The target is a RidA family protein from Actinomycetes.

Target sequence: MIQSISGQTAMSKEGKHEHNGDVAAQLALSIDNIEAVLAEAGMSLSNLVRLNVYTTDVDLLFQHHGVLAGRLGAAGVSPTTTMLGVMRLAIPGQMVELEGTAVA

Starting nanobody binder, numbered sequentially along the chain: EVQLVESGGGLVEAGGSLRLSCVASGLTDGFRRMAWFRQVPGQEREFVSHIRWRSGSTYYADSVKGRFTISRDNAKNAMYLQMNELKPDDTAVYYCAAMILLGETPTRETYKIFWGQGTQVTVSS

Co-folded model of the target and the binder:
């Protein structure tokens, strides 16, 4: 079973983008949202095989990479990961977006 | 394939100094950033310092600012971390990381991050 994961951002359950100006907190919540999408498909982070990380600030995301590495390490998974520096993301204040592929 | 090899770790008393080295090999033309991270078992890998490869611009975590100095030698594809005034809290495995540009357009830059195997630093009290 293959699950495509549409881009996840720091969206709250109320549909509000959170943590503007805080790339580490946006990254953490984006990973939580990836995890929630996977859970609806009966999967977890341990099923990730590919992850794309989109950011508007490559240096700042690099400095906070430990947030992502920590969550993937705890799940025992090493998906193929690519970081993409982009000029803009769709939501005002958005600094990060994650998309990927999981397999079970 | 890019390979990163750290060296220079060891045991040192509090207040002492160490100099870490990271030497890169393979396809290094795309180097854009190199960094030091550190990790204590059971904790997240923590940012220490990074250097922009072309300009030499540097950035430091607050916990090491003023005590650690990152530098590079473009000719040797090497990065260094001079660690002064070491504290027991600096005890960790230190990892070298390199951010390699894979491709770019006017609106997008694509990077991959490579990691070394780490070198242990132990600061005794």
């Amino acid at each position: 079973m293959i699950q495509s994961i549409s881009g996840q951002t720091a969206m709250s359950k109320e549909g509000k983008h959170e943590h503007n100006g805080d790339v580490a907190a946006q990254l953490a919540l984006s990973i939580d949202n990836i995890e929630a999408v996977l859970a609806e498909a009966g999967m977890s982070l341990s099923n990730l095989v590919r992850l794309n990380v989109y950011t508007t600030d490559v240096d700042l995301l690099f400095q906070h990479h430990g947030v992502l590495a920590g969550r993937l390490g705890a799940a025992g998974v090493s998906p193929t990961t690519t970081m993409l520096g982009v000029m803009r993301l769709a939501i005002p204040g958005q600094m990060v977006e994650l998309e990927g592929t999981a397999v079970a | 394939e890019v390979q990163l090899v750290e060296s220079g770790g060891g045991l040192v008393e509090a207040g002492g100094s160490l100099r870490l080295s990271c030497v890169a090999s393979g396809l290094t033309d795309g180097f854009r950033r190199m960094a030091w991270f550190r990790q204590v078992p059971g904790q997240e890998r923590e940012f220490v310092s990074h250097i922009r490869w072309r300009s030499g611009s540097t950035y430091y975590a607050d916990s090491v600012k003023g005590r650690f100095t990152i530098s590079r030698d473009n000719a040797k594809n090497a990065m260094y971390l001079q660690m002064n005034e070491l504290k027991p809290d600096d005890t960790a495995v230190y990892y070298c990381a390199a951010m390699i540009l894979l491709g770019e357009t006017p609106t997008r830059e694509t990077y991959k991050i490579f990691w070394g195997q780490g070198t242990q630093v132990t600061v005794s009290s």

Every structure and every effect on binding described here is predicted by computation, not measured.

What does A35G, in the binder's CDR1, do to the starting design? Predicted affinity rises, and this mutant becomes the baseline. Alanine's methyl group rests against F62 on a target helix, whereas glycine only grazes that ring. Nearby, the binder's H50 gains a hydrogen bond to target D59, so removing the methyl may let the surfaces settle together more comfortably.

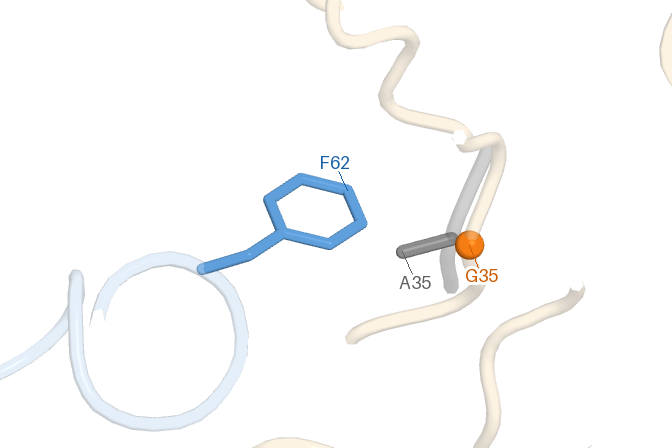
A35G beside target F62, with the old side chain in gray, the new one in orange and the target in blue. Only one of the repeated predictions is pictured each time, with dashes for its possible hydrogen bonds; a bond that most other predictions lack is treated as absent in the text.

How does the new baseline respond to A97E+T107L+K112S, all in CDR3? The modelled interaction gets much weaker, with no reliable pose, and the baseline stays. Beforehand, binder A97 sits against target F62, T107 meets target M87, and K112 skims target T81. Burying a carboxylate beside an aromatic ring could be costly, but the three mutations cannot be separated.

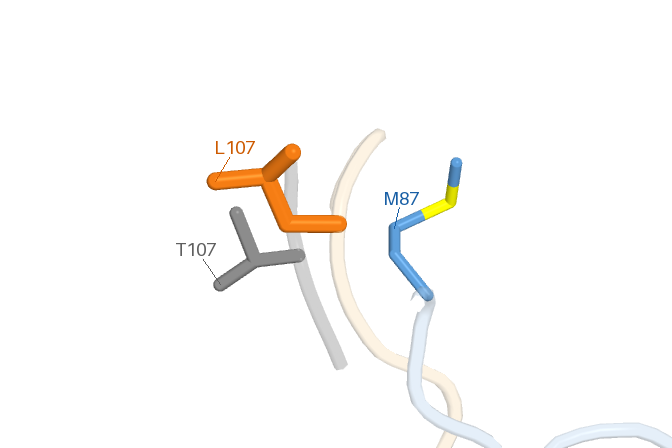
T107L near target M87.

What about K112R alone? Predicted affinity is essentially unchanged, so lysine remains. Both side chains are long and positively charged, and both make only glancing contact with T81 on the target's strand.

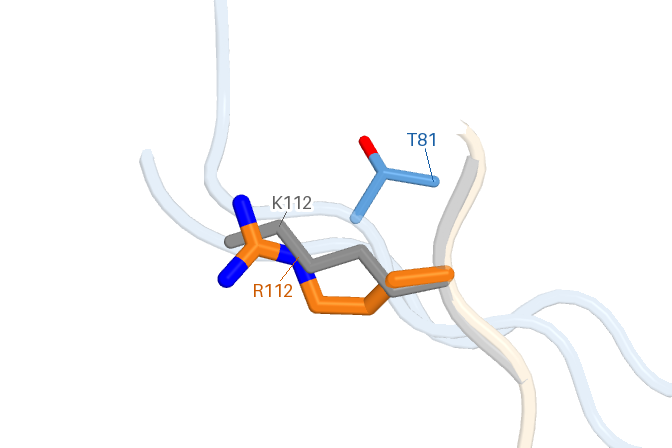
K112R near target T81.

What happens with F31N+M99L+I100V, spanning CDR1 and CDR3? The combination is predicted to improve binding and becomes the baseline. Binder positions 31 and 100 make no lasting target contact before or after. At 99, methionine touches target V58 and F62, while leucine touches F62 and M83. Branched leucine may suit that hydrophobic patch, though the other mutations could contribute by shaping the loops.

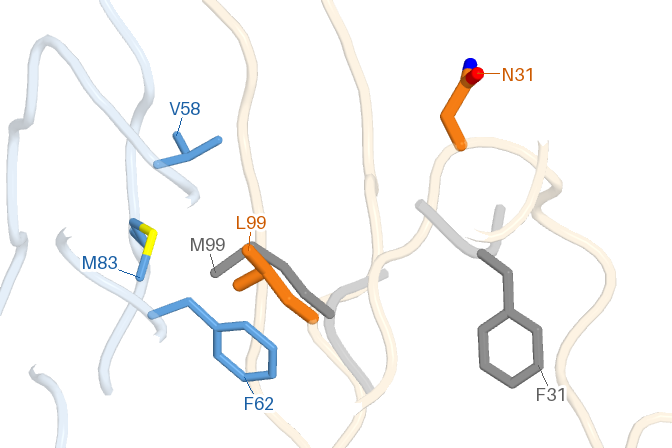
M99L and F31N, with target V58, F62 and M83.

Does removing a CDR3 side chain with T107G matter? The modelled interaction stays about as strong, and threonine is retained. Its contact with M87 in a target loop gives way to a backbone hydrogen bond with the same residue. One interaction may simply compensate for the other.

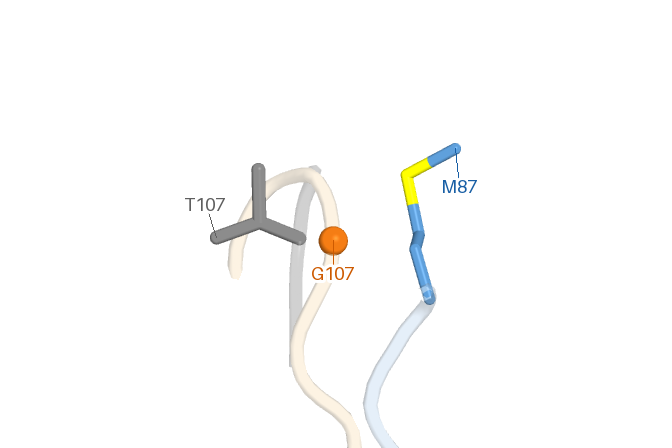
T107G beside target M87.

What if G35A puts the original alanine back? Predicted affinity falls, so glycine stays. The methyl again meets target F62, but binder H50 loses both its contact with that ring and its hydrogen bond to target D59. This mirrors the first mutant and suggests that empty space here lets a neighbor interact better.

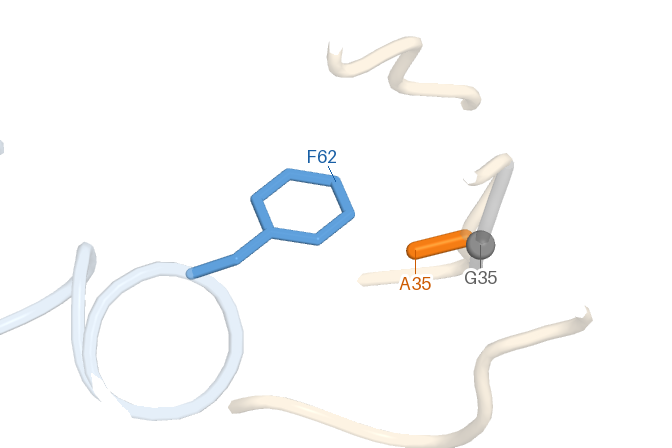
G35A beside target F62.

How does Y59F, in the binder's CDR2, compare? Predicted binding hardly moves, and the baseline keeps tyrosine. Either ring only brushes target D59 and Q63, so the hydroxyl appears to contribute little in this design.

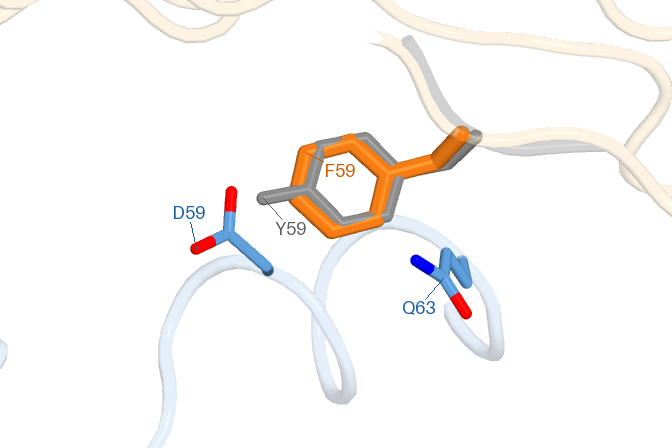
Binder Y59F near target D59 and Q63.

Where does R33K+E109F+I113E lead? It is predicted to impair binding severely and is set aside. Lysine at binder position 33 preserves the salt bridge to target D59 but loses target F62. Position 109 keeps its backbone hydrogen bond to target G85. At 113, isoleucine's contacts with target F62 and H65 are traded for a hydrogen bond to H65, and binder H50 loses its bond to D59. Poorer cover for F62 is a plausible cost, though no mutation is isolated.

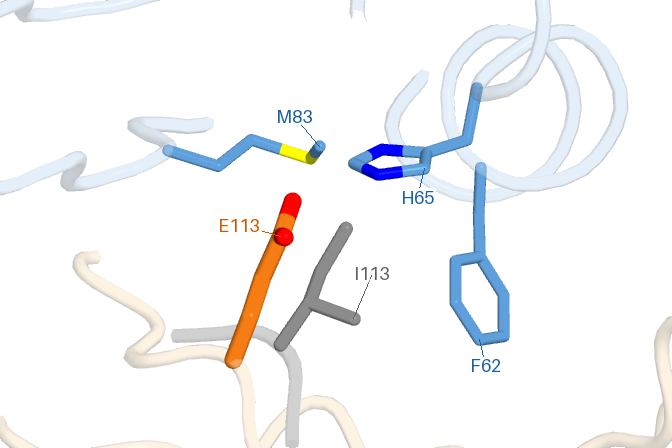
I113E with target F62, H65 and M83.

And what of R52K+L99M+T107K? The modelled interaction gets weaker, leaving the baseline in place. Binder position 52, in CDR2, still forms a salt bridge with target D59, and 107 still meets target M87. Methionine at 99 returns to target V58 and gives up M83, which binder I113 picks up. With so much preserved, the contacts do not clearly explain the decline.

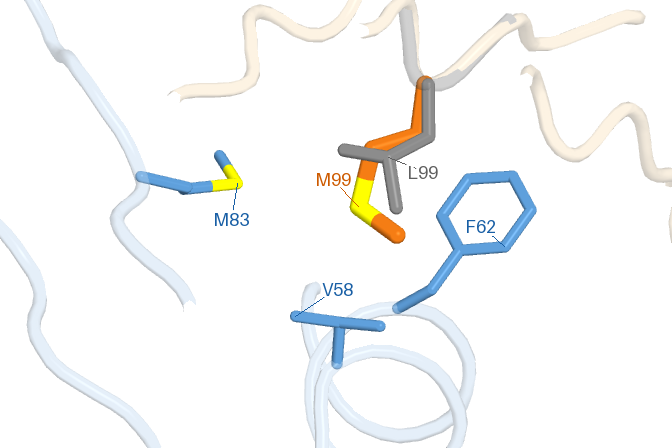
L99M with target V58, F62 and M83.

What follows from Y59D+T110S+Y111R? Predicted affinity falls sharply, and none of these is kept. Binder position 110 stays in light contact with the target strand, and 111 retains both its contact with target V58 and its backbone hydrogen bond to target M83. However, binder H50 loses its bond to target D59, and binder R108 leaves target L84. The new aspartate may repel the target's D59, and arginine may suit hydrophobic V58 less well than tyrosine does.

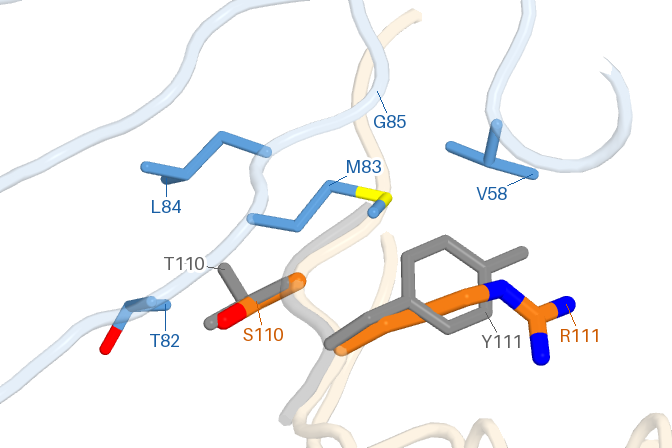
Y111R and T110S, with target V58 and the strand from T82 to G85.

How does D29S+L99Y+K112R fare? The modelled interaction gets stronger, and all three mutations enter the baseline. Where leucine touches target F62 and M83, tyrosine also reaches V58, L61 and H65, hydrogen-bonding to the histidine. A large ring with a polar tip seems well matched to this patch between helix and strand. Binder position 29 stays clear of the target, and R112 only skims target T81 and M83. Since K112R alone makes little difference, tyrosine is the likeliest contributor, though it is not tested separately.

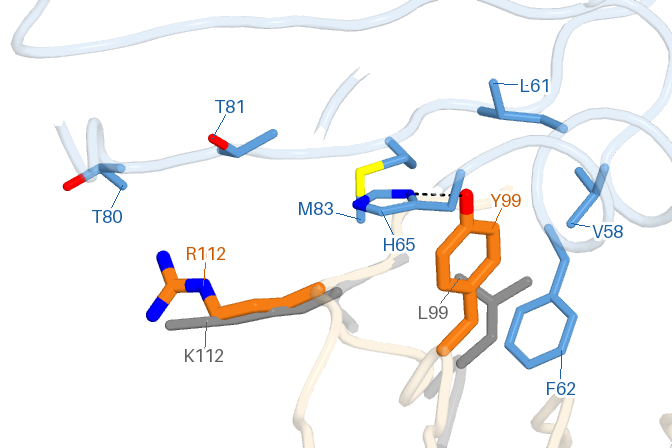
L99Y and K112R, with target V58, L61, F62, H65, T81 and M83.

What does M34W+G35I+R108V do to this baseline? It is predicted to impair binding greatly, yields no trustworthy pose, and is dropped. In the baseline, binder positions 34 and 35 lie at the fringe of target F62, while R108 rests along target L84 and V86. Since even alanine is unfavorable at 35, isoleucine may crowd the site, although the other mutations could also do harm.

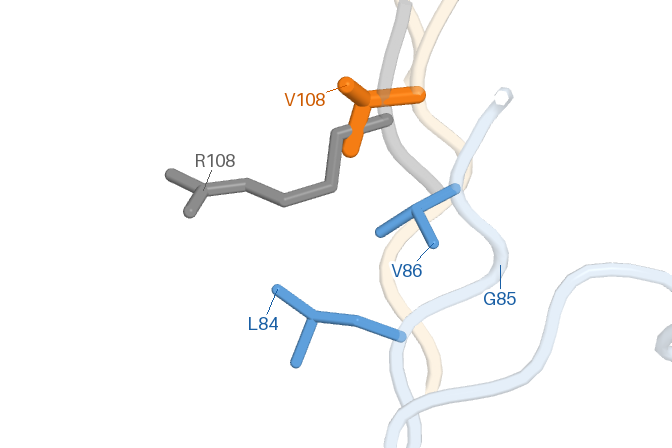
R108V with target L84, G85 and V86.

What about G35S+Y99H+T107R? Predicted affinity again falls steeply, the pose is uncertain, and the baseline stands. Serine adds a side chain near target F62, histidine offers less hydrophobic surface than tyrosine to the patch around that ring, and arginine replaces the threonine touching target M87. Any of these might matter, but there are no dependable new contacts to judge by.

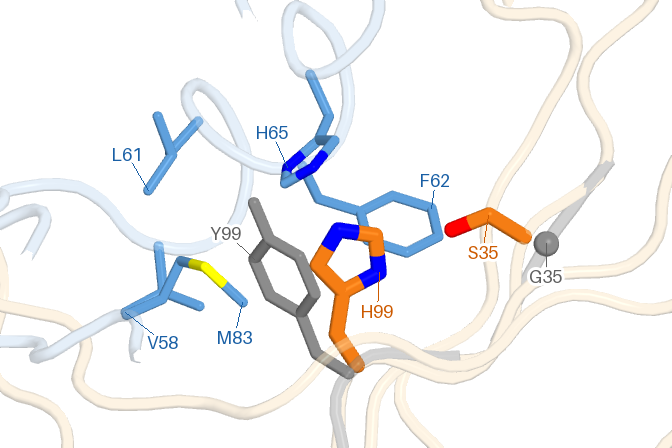
Y99H and G35S laid onto the baseline's pose, with target V58, L61, F62, H65 and M83.

How does the binder respond to R52A+A98W+R112K? The modelled interaction becomes far weaker, so the mutant is discarded. Alanine at 52 abolishes a salt bridge to target D59, and binder H50 loses its bond to that residue too. Tryptophan at 98 finds no stable contact where alanine grazes target F62, while lysine at 112 shifts to target T80. The lost polar partners of D59 probably account for some of the damage.

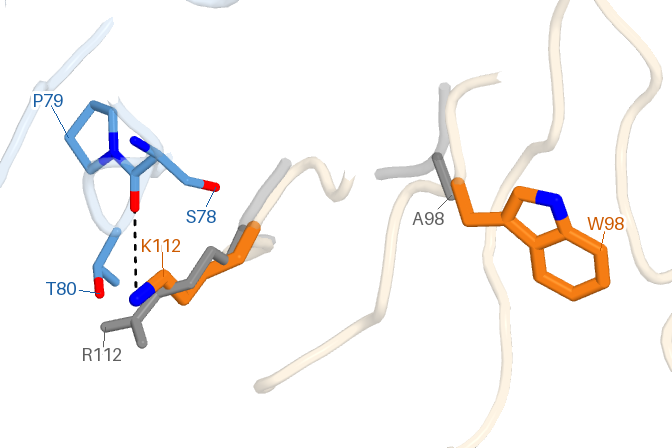
R112K and A98W near target S78, P79 and T80, with the baseline laid onto the mutant's pose.

What comes of A97G+E109R+R112L, within CDR3? A large fall in predicted affinity leaves the baseline unchanged. Glycine at 97 gives up most of alanine's contact with target F62, and framework residue F47 of the binder loses that ring as well. Position 109 keeps its backbone bond to target G85, leucine at 112 just reaches target T82, and binder H50's bond to target D59 disappears. The fit around F62 may loosen, though the blame cannot be assigned to one mutation.

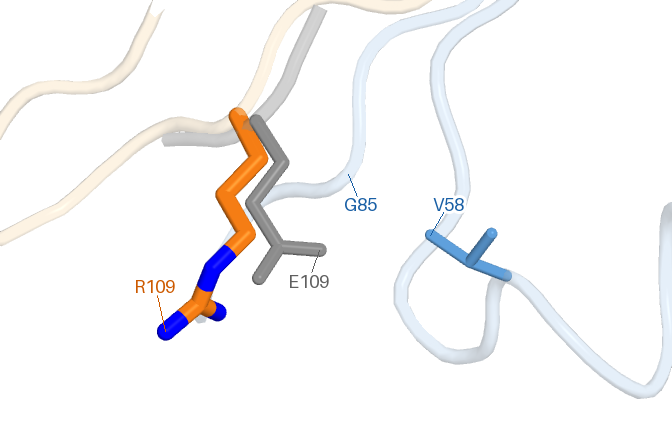
E109R with target V58 and G85.

What is the effect of H50F+Y59M+Y99F? Together they are predicted to impair binding heavily and are not carried forward. Phenylalanine at binder position 50 cannot hydrogen-bond to target D59, and methionine at 59 withdraws from that aspartate. Phenylalanine at 99 keeps the hydrophobic contacts but loses target H65. Polar groups on the rings at 50 and 99 may therefore matter alongside their shape.

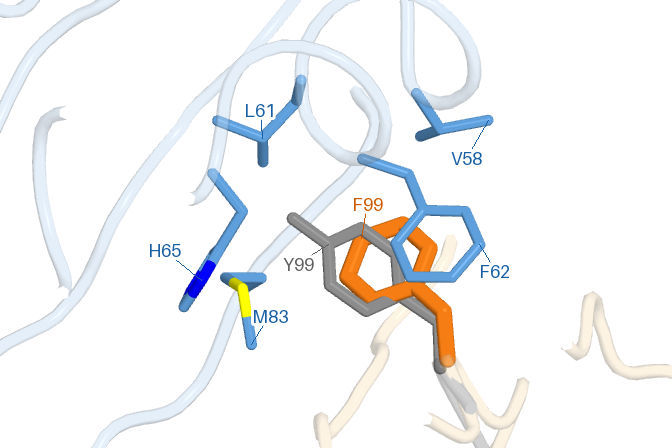
Y99F with target V58, L61, F62, H65 and M83.

What does R33F do by itself? Predicted affinity drops sharply, and arginine stays. Arginine lies along target V58, D59 and F62 and forms a salt bridge with D59. Phenylalanine keeps only F62, and the binder adopts a different pose. This single mutation suggests that arginine's charge and reach help hold the binder in position.

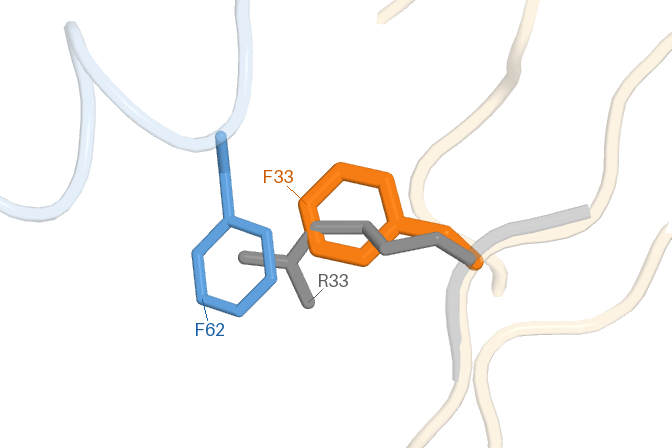
R33F near target F62, with the baseline laid onto the mutant's pose.

And R112Y by itself? The modelled interaction gets much weaker, no convincing pose emerges, and the mutation is rejected. Arginine only brushes target T81 and M83, so the contacts do not explain a loss this large. A rigid ring might disturb CDR3 where flexible lysine and arginine are tolerated.

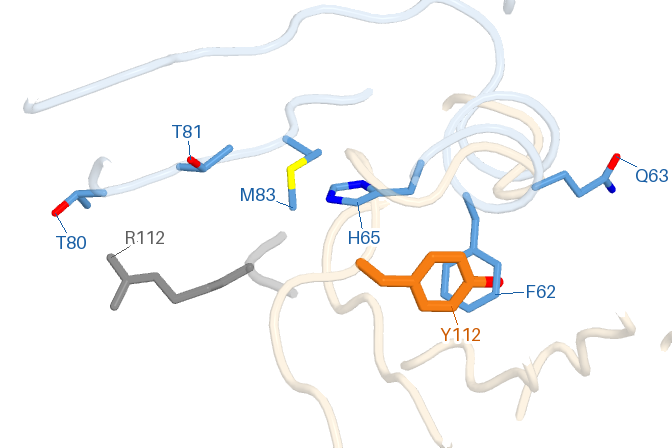
R112Y laid onto the baseline's pose, with target F62, H65, T80, T81 and M83.

How does Y99M+T107P+R112E turn out? It is predicted to impair binding substantially, so the baseline holds. Methionine at 99 still touches target V58, L61 and F62 but loses H65 and M83. Proline at 107 leaves target M87, and glutamate at 112 makes no persistent target contact. Several parts of CDR3 lose their hold together, and their individual costs remain unknown.

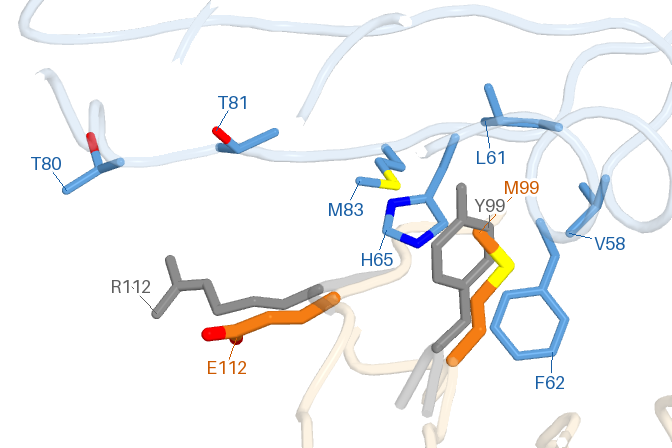
Y99M and R112E, with target V58, L61, F62, H65, T81 and M83.

The best design overall is thus the baseline reached with D29S+L99Y+K112R. Relative to the start it carries D29S+F31N+A35G+M99Y+I100V+K112R, with much higher predicted affinity and a confidently modelled interface.

Final sequence: EVQLVESGGGLVEAGGSLRLSCVASGLTSGNRRMGWFRQVPGQEREFVSHIRWRSGSTYYADSVKGRFTISRDNAKNAMYLQMNELKPDDTAVYYCAAYVLLGETPTRETYRIFWGQGTQVTVSS

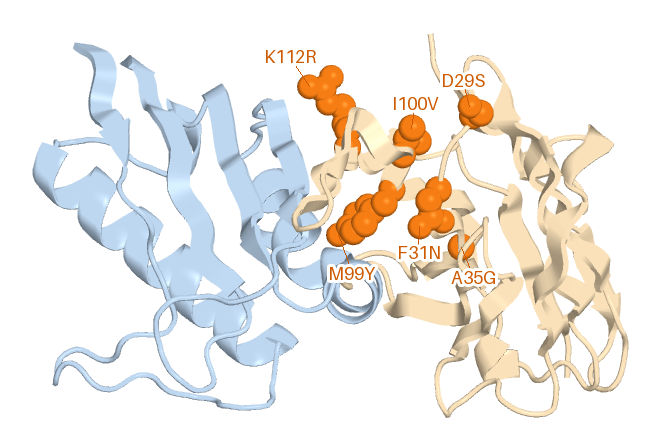
The final complex, with the target in pale blue, the binder in pale orange and the changed side chains as orange spheres.

What, then, does this target want from a binder? The predictions favor a close hydrophobic fit around target F62, supplied by binder F37, F47, A97 and Y99, with glycine leaving room at 35. Tyrosine at 99 appears to suit the site because it spans target V58, L61, F62 and M83 while hydrogen-bonding to H65. Target D59 is best served by positive charges at binder positions 33 and 52, both arginine here, and a hydrogen bond from H50. Along the target's strand and loop, binder 109 and 111 pair through their backbones with G85 and M83, while T107, R108, T110 and I113 add side-chain contact.

The predictions argue against a side chain at 35, or an aromatic ring in place of arginine at 33 or 112, where a flexible, positive residue is preferred. Less certainly, since the evidence comes from combined mutations, they also disfavor acidic residues beside target F62 or D59, and the loss of the hydrogen-bonding groups at binder positions 50 and 99.